Mutating a minibinder against a Holdemania MarR family regulator

The target was a MarR family winged helix-turn-helix transcriptional regulator from Holdemania, or possibly one domain of it.

Target sequence: MFKIKKALVSTNTKIYRTPFSPNEMNLLIFLSNNPHMDTAKVLTVTLGVSKSLVCRSVDSLMQKGYLRGEVDPRDHRITHLILTEKAAPIIQTLQENWTRFAQRVTQAISQEDLETYKRVNQQLIQNIQRLADADFDREETIEK

Starting binder sequence: DFLELLIEASFFASPEAQESLRKVLEFAEKIKKKGTKESKEIYLFIMEVVFLTYILDILDRKNQ

The two are predicted to dock like this:
């Protein structure tokens, strides 16, 4: 795990040549995929981070020109956050950076070995899911 | 740290991959709450499997 983290930091330094914090990047990608979930409240709940961090990240992205706000006509305390056109190439770059990172994590693994590992990993997920389902059923029965 | 990286990876993975792992992640959190050394090791194992699932999904979307 230490070697993976060290390699990740080195790679991310080159990939993260953008001026964005991890939370700013998450906001950009999330809003790109979910344009109707566009308030600070929803972002706080969905991203699982503090409201103050969401607000600071929103303010930073607005200052940089990647977000703008529109006041909700039915509740003036609510501001809808909208990606500007300036955000599109940055979002594409962030996606490409993560694709490049995934390619480096799997570097020097043959296509045959990668496909085998993918099948093994999918079986592990299925096994864990079955354990999770059994645990939920057991807890529901006990609570009754 | 690793959990922050995993959360970031989840947003770049497909919505299908994110939804398929929701119960797995909830189960992992229940295991973490037990607080024993064994439960923490199991939690970390599950989280590593989840992370690699996201990485493979990101890679597959590129290859399509």

All structures and effects on binding described here were predicted by computation, and none was measured.

Round 1 changed binder phenylalanine 12 to methionine in helix 1, and glutamate 26 to lysine and phenylalanine 27 to aspartate in helix 2. Phe12 lay against target Ile29, Leu94, Gln95 and Trp98, Glu26 grazed target Phe136, and Phe27 met target Ile128, Leu131, Ala132 and Asp135. Predicted affinity barely changed, so the starting design remained the parent, the best design so far. In a shifted pose, Met12 kept its partners and added a backbone hydrogen bond to target Asn33, Lys26 had no lasting contact, and Asp27 touched target Ala132 near the like-charged Asp133. Gains and losses may have cancelled.

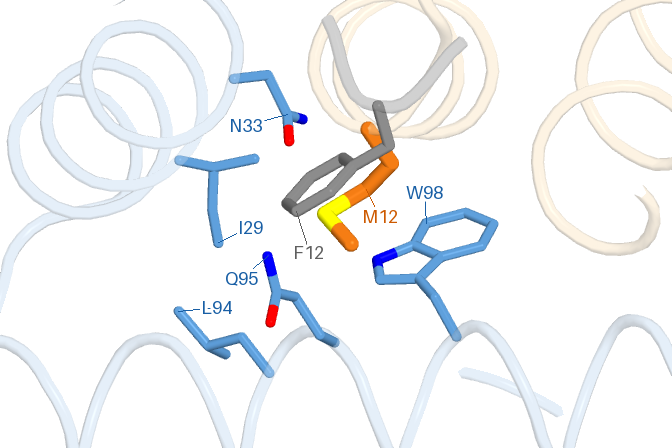
Phenylalanine 12 to methionine, with the old side chain gray, the new one orange, and target Ile29, Asn33, Leu94, Gln95 and Trp98 blue. These views use one predicted model apiece and draw its polar contacts as dashes; the discussion ignores those that don't recur across predictions.

Round 2 changed lysine 23 to aspartate in helix 2, where the lysine formed a salt bridge with target Asp133. The mutation was predicted to be harmless but was not kept. Asp23 faced a like charge, while binder Phe12 and Ser20 gained backbone hydrogen bonds to target Gln95 and Gln129, respectively. The salt bridge seemed dispensable.

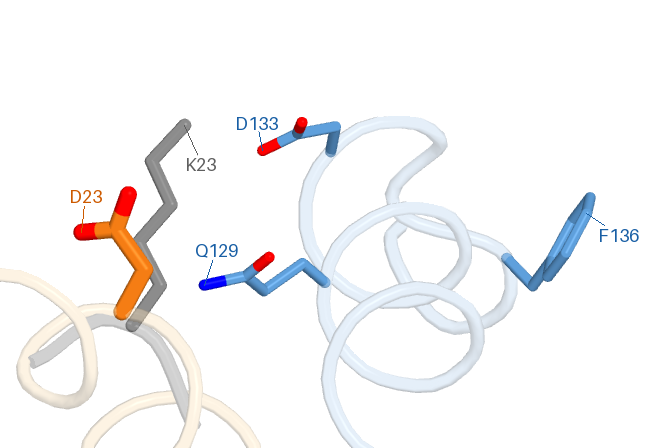
Lysine 23 to aspartate, with target Gln129, Asp133 and Phe136.

Round 3 changed phenylalanine 51 to arginine in helix 3, at a position that only brushed target Phe101. This was predicted to weaken binding greatly, and the parent stayed. No reliable pose emerged, so contacts could not explain the result. The ring may have supported the binder's own fold in a way a charged side chain could not.

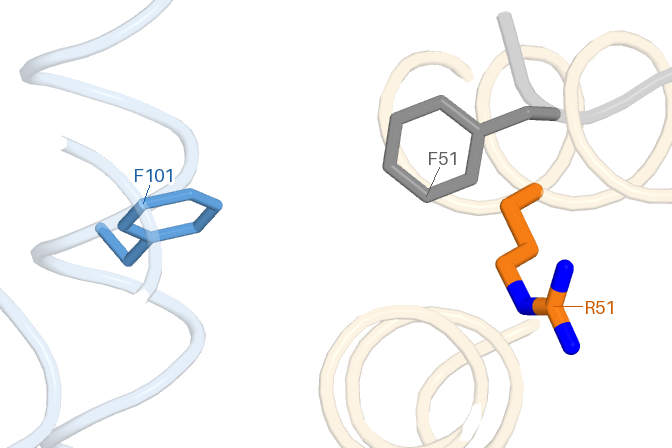
Phenylalanine 51 to arginine, with target Phe101.

Round 4 combined valine 24 to threonine and glutamate 26 to asparagine in helix 2 with lysine 62 to arginine in helix 3. Val24 touched target Ile128 and Gln129, Glu26 grazed target Phe136, and Lys62 rested on target Thr99. Affinity was expected to stay about level, and the parent was retained. Thr24 still touched Ile128 and hydrogen-bonded to Gln129, while the other two new residues had no stable partners. Threonine probably fitted because its branched shape resembles valine's.

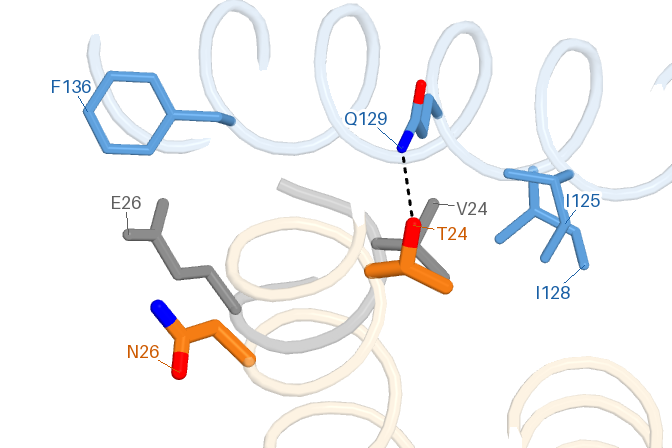
Valine 24 to threonine and glutamate 26 to asparagine, with target Ile125, Ile128, Gln129 and Phe136.

Round 5 made one mutation per helix: phenylalanine 11 to valine, phenylalanine 27 to asparagine and leucine 52 to glutamine. Phe11 contacted target Asn26, Phe30 and Leu47, Phe27 covered the patch around target Leu131, and Leu52 met target Tyr117. Predicted affinity decreased, and the set was dropped. Val11 lost Leu47 but reached target Ile29 and Asn33, Asn27 touched target Ala132 and Phe136, and Gln52 added a hydrogen bond to Tyr117. Reduced hydrophobic burial was a plausible cause, though no single mutation could be blamed.

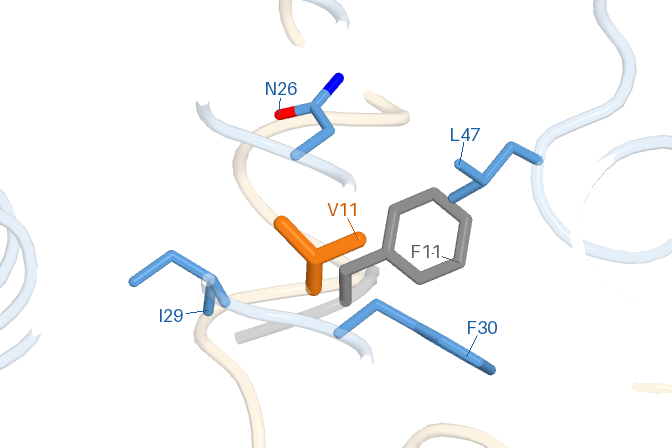
Phenylalanine 11 to valine, with target Asn26, Ile29, Phe30 and Leu47.

Round 6 changed phenylalanine 11 to alanine, lysine 23 to arginine and, in helix 3, glutamate 48 to aspartate. Phe11 sat on the patch around target Phe30, Lys23 paired with target Asp133, and Glu48 had no regular partner. The set was predicted to be harmless and was not adopted. The pose moved, leaving Ala11 only a backbone hydrogen bond to target Asn33. Arg23 kept the salt bridge and Asp48 formed another with target Lys5, perhaps offsetting the missing ring.

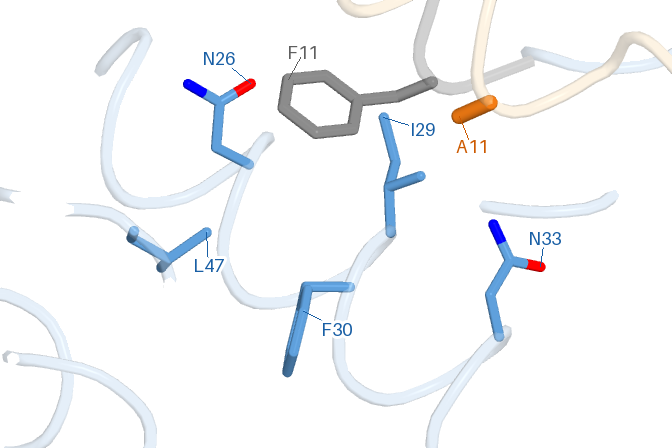
Phenylalanine 11 to alanine, with target Asn26, Ile29, Phe30, Asn33 and Leu47.

Round 7 changed leucine 52 to methionine, where helix 3 met target Tyr117. The mutation was expected to enhance affinity, and this design became the parent. Met52 stayed on Tyr117, while binder Leu5, Leu56 and Ile58 gained contacts with target Lys5, Leu114 and Thr99, respectively. The flexible, unbranched side chain may have let the surrounding surfaces settle closer.

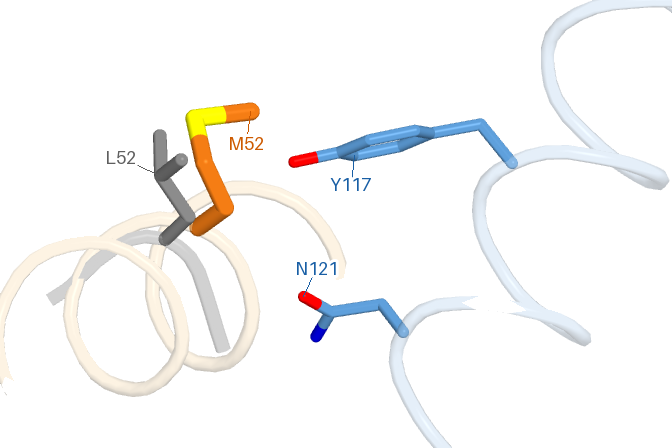
Leucine 52 to methionine, with target Tyr117 and Asn121.

Round 8 changed isoleucine 7 to lysine, at a helix 1 position with no persistent target contact. Predicted affinity increased, and the mutation was carried forward. Lys7 lay against target Leu47 and hydrogen-bonded to its backbone. Binder Glu4 gained a salt bridge with target Lys5, although binder Glu8 lost hydrogen bonds to target Asn12 and Trp98. Lysine's length and terminal amine probably provided an anchor that isoleucine could not.

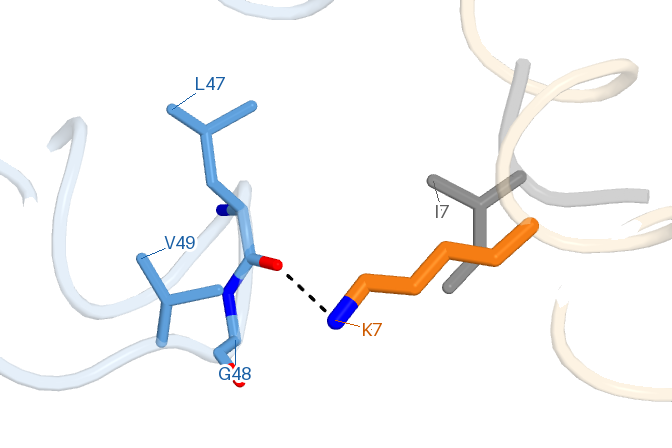
Isoleucine 7 to lysine, with target Leu47, Gly48 and Val49.

Round 9 changed phenylalanine 51 to tyrosine, adding a hydroxyl to the ring that skimmed target Phe101. It was predicted to be harmful and was discarded. Tyr51 made only glancing contacts with target Leu8, Trp98 and Phe101, and binder Glu4 lost its salt bridge. Together with the arginine result, this suggested a site that tolerated polar groups poorly.

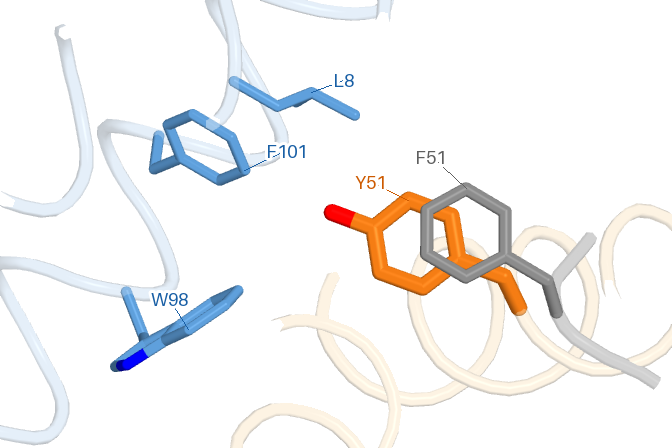
Phenylalanine 51 to tyrosine, with target Leu8, Trp98 and Phe101.

Round 10 changed isoleucine 55 to glutamate in helix 3, where the isoleucine pressed against target Phe101 and Ala102. Predicted affinity decreased sharply, and the parent stood. Glu55 still touched Phe101 and hydrogen-bonded to target Trp98, but helix 1 contacts rearranged, and binder Lys7 no longer lay against target Leu47. Placing a carboxylate in this nonpolar patch likely cost more than the hydrogen bond returned.

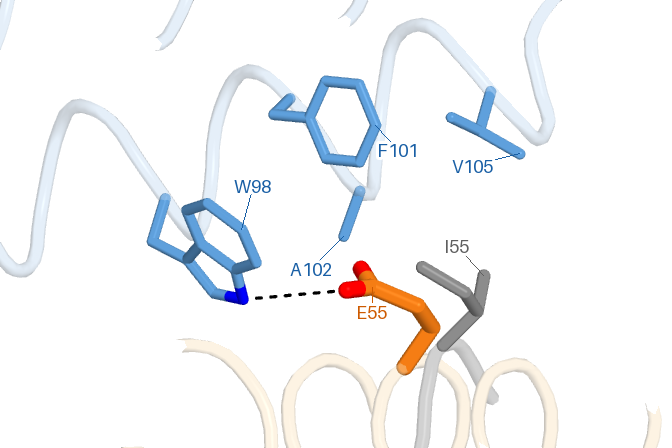
Isoleucine 55 to glutamate, with target Trp98, Phe101, Ala102 and Val105.

Round 11 changed the neighboring leucine 56 to aspartate. The leucine touched target Leu114, Tyr117 and Lys118. This mutation was expected to reduce affinity and was not kept. Asp56 formed a salt bridge with Lys118 but lost the other two partners, and binder Ile55 came away from target Phe101. The charge pair apparently could not replace broad hydrophobic contact.

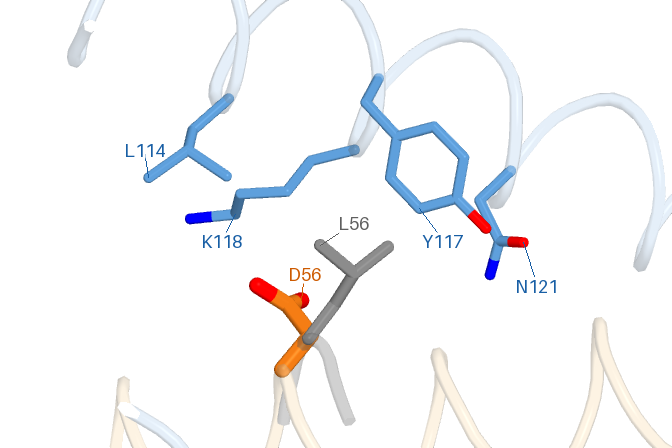
Leucine 56 to aspartate, with target Leu114, Tyr117, Lys118 and Asn121.

Round 12 paired lysine 7 to valine with glutamine 18 to serine, the latter in helix 2. Lys7 held the backbone of target Leu47, and Gln18 lightly touched target Asn34. The pair was predicted to weaken binding, so the parent remained. Neither new residue maintained contact with the target. Loss of the lysine anchor would fit round 8, though the serine may have contributed.

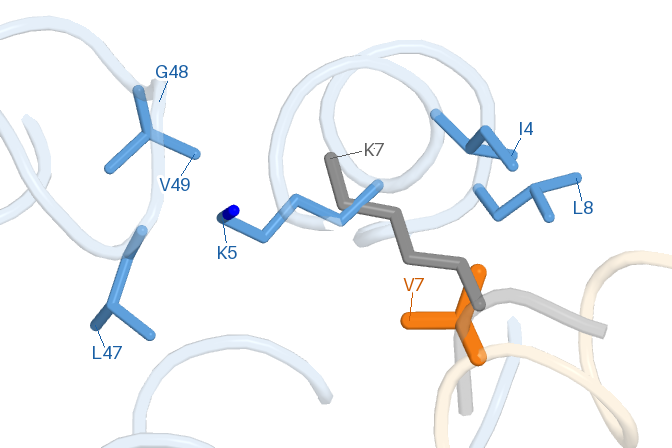
Lysine 7 to valine, with target Ile4, Lys5, Leu8, Leu47, Gly48 and Val49.

Round 13 changed leucine 21 to glutamate and lysine 34 to aspartate, both in helix 2. Leu21 rested on target Ile125, while Lys34 had no consistent partner. Predicted affinity decreased, and both were dropped. Glu21 stayed against Ile125, Asp34 remained unengaged, and binder Phe2, Glu4 and Lys7 lost contacts. A charge beside hydrophobic Ile125 was a likely cost, but the mutations were not tested separately.

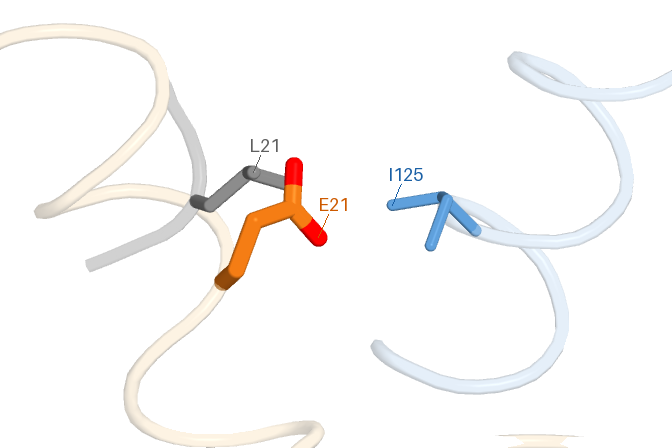
Leucine 21 to glutamate, with target Ile125.

Round 14 changed threonine 53 to serine in helix 3, where the threonine hydrogen-bonded to target Asn121. Predicted affinity was essentially unchanged, and the parent was kept. Ser53 preserved the bond, suggesting that the hydroxyl mattered more than threonine's methyl group.

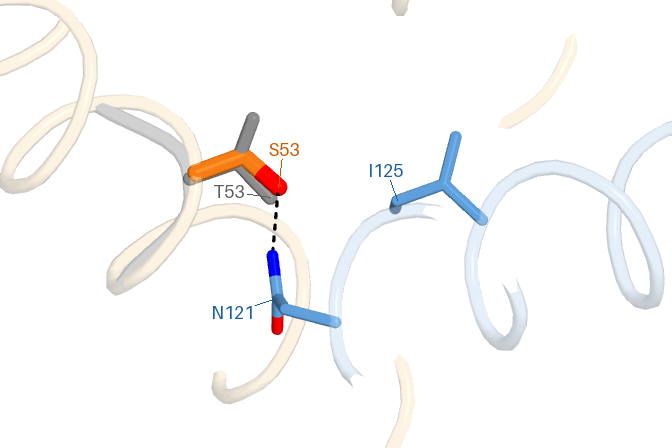
Threonine 53 to serine, with target Asn121 and Ile125.

Round 15 changed binder valine 49 to glutamine, a helix 3 position lying against target Leu124 and Ile125. The mutation was predicted to be harmless and was set aside. Gln49 only skimmed those residues and target Tyr117 and Asn121, and binder Glu4 lost its salt bridge. The contacts did not explain this tolerance, though it implied that the bridge was not essential.

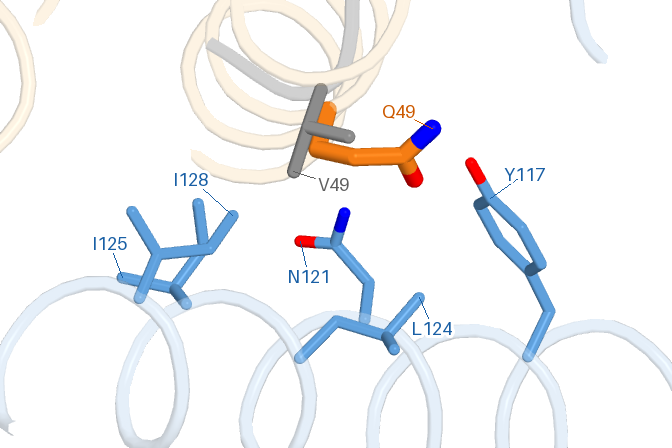
Valine 49 to glutamine, with target Tyr117, Asn121, Leu124, Ile125 and Ile128.

Round 16 changed isoleucine 42 to arginine, at a helix 3 position without sustained target contact. No real change in affinity was expected, and the parent stayed. Arg42 found no lasting partner either, probably because it lay outside the interface.

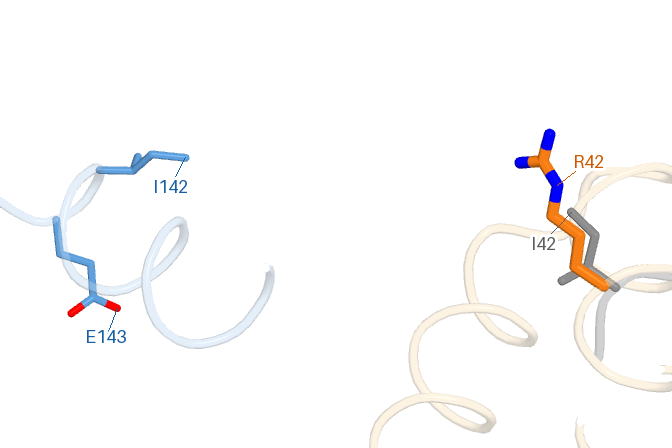
Isoleucine 42 to arginine, with target Ile142 and Glu143.

Round 17 combined phenylalanine 11 to leucine in helix 1 with leucine 56 to phenylalanine and isoleucine 58 to alanine in helix 3. Phe11 touched target Asn26, Phe30 and Leu47, with a backbone hydrogen bond to Asn33. Leu56 met target Leu114, Tyr117 and Lys118, and Ile58 met target Trp98. The combination was predicted to strengthen binding and became the parent. Leu11 and Ala58 kept their predecessors' partners, Phe56 held Tyr117 and Lys118, and binder Ile55 gained contact with Trp98 as binder Leu5 lost it. A ring beside Tyr117 or more room around Trp98 may have helped, but neither was isolated.

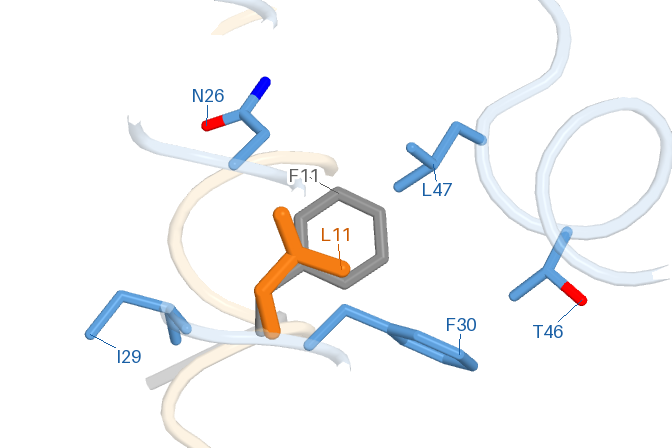
Phenylalanine 11 to leucine, with target Asn26, Ile29, Phe30, Thr46 and Leu47.

Round 18 changed phenylalanine 12 to tyrosine and phenylalanine 27 to leucine. Phe12 sat among target Ile29, Leu94, Gln95 and Trp98, and Phe27 against target Ile128, Leu131, Ala132 and Asp135. The pair was predicted to be helpful and was carried forward. Tyr12 kept the same neighbors, and Leu27 kept all but Ile128. Binder Gln18 and Arg61 gained hydrogen bonds to target Asn34 and Asn33, respectively, and binder Leu5 reached target Phe101. The benefit may have come from these indirect adjustments, with each mutation's share unknown.

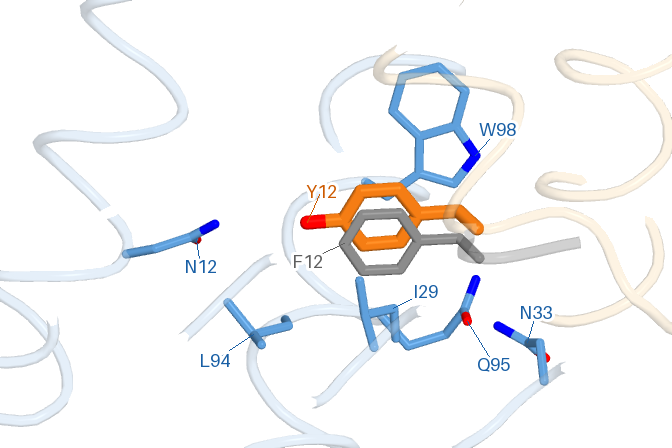
Phenylalanine 12 to tyrosine, with target Asn12, Ile29, Asn33, Leu94, Gln95 and Trp98.

Round 19 changed lysine 7 to leucine in helix 1, and alanine 58 to serine and leucine 59 to phenylalanine in helix 3. Lys7 engaged target Leu47, Ala58 touched target Trp98, and Leu59 lay on target Ala102 and Gln103. The set was expected to reduce affinity greatly and was rejected. Leu7 lost hold of the target, Ser58 only grazed Trp98 and Ala102, and Phe59 additionally reached target Thr106. Binder Gln18 lost its bond to target Asn34. The missing lysine anchor probably contributed, perhaps alongside added polarity and bulk in helix 3.

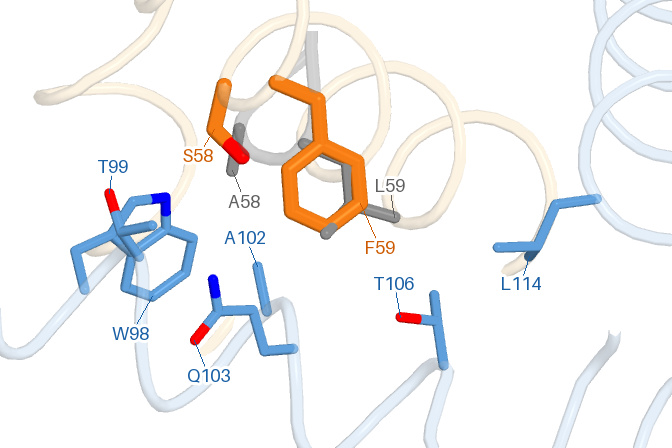
Leucine 59 to phenylalanine and alanine 58 to serine, with target Trp98, Thr99, Ala102, Gln103, Thr106 and Leu114.

The best design was that of round 18, which differed from the start by carrying Lys7, Leu11, Tyr12, Leu27, Met52, Phe56 and Ala58. It was predicted to bind far more strongly than the starting design, with a confidently modelled interface.

Final binder sequence: DFLELLKEASLYASPEAQESLRKVLELAEKIKKKGTKESKEIYLFIMEVVFMTYIFDALDRKNQ

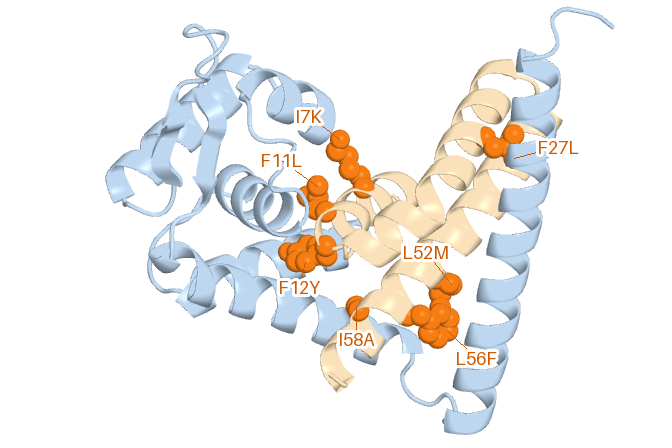
The final complex, with the target pale blue, the binder pale orange and side chains that differ from the start as orange spheres.

Overall, the predictions favored a largely hydrophobic face on binder helix 3: isoleucine at 55 against target Trp98, Phe101 and Ala102, methionine at 52 and a large nonpolar residue at 56 against target Tyr117, and phenylalanine at 51 despite its slight contact. Alanine at 58 and leucine at 59 completed that face in the best design, while either threonine or serine at 53 supplied a hydrogen bond to target Asn121. On helix 1 they favored lysine at 7 to reach the backbone of target Leu47 and, within combinations, leucine at 11 by target Phe30 and tyrosine at 12 by target Ile29 and Trp98. On helix 2, the favored design placed leucines at 21 and 27 against target Ile125 and Leu131.

The predictions argued against acidic residues at binder positions 55 and 56, and probably 21, against arginine or tyrosine at 51, and against aliphatic replacements for Lys7. Binder positions 23, 42 and 49 were more forgiving. At 55 and 56, a new hydrogen bond or salt bridge was not predicted to repay the loss of nonpolar packing.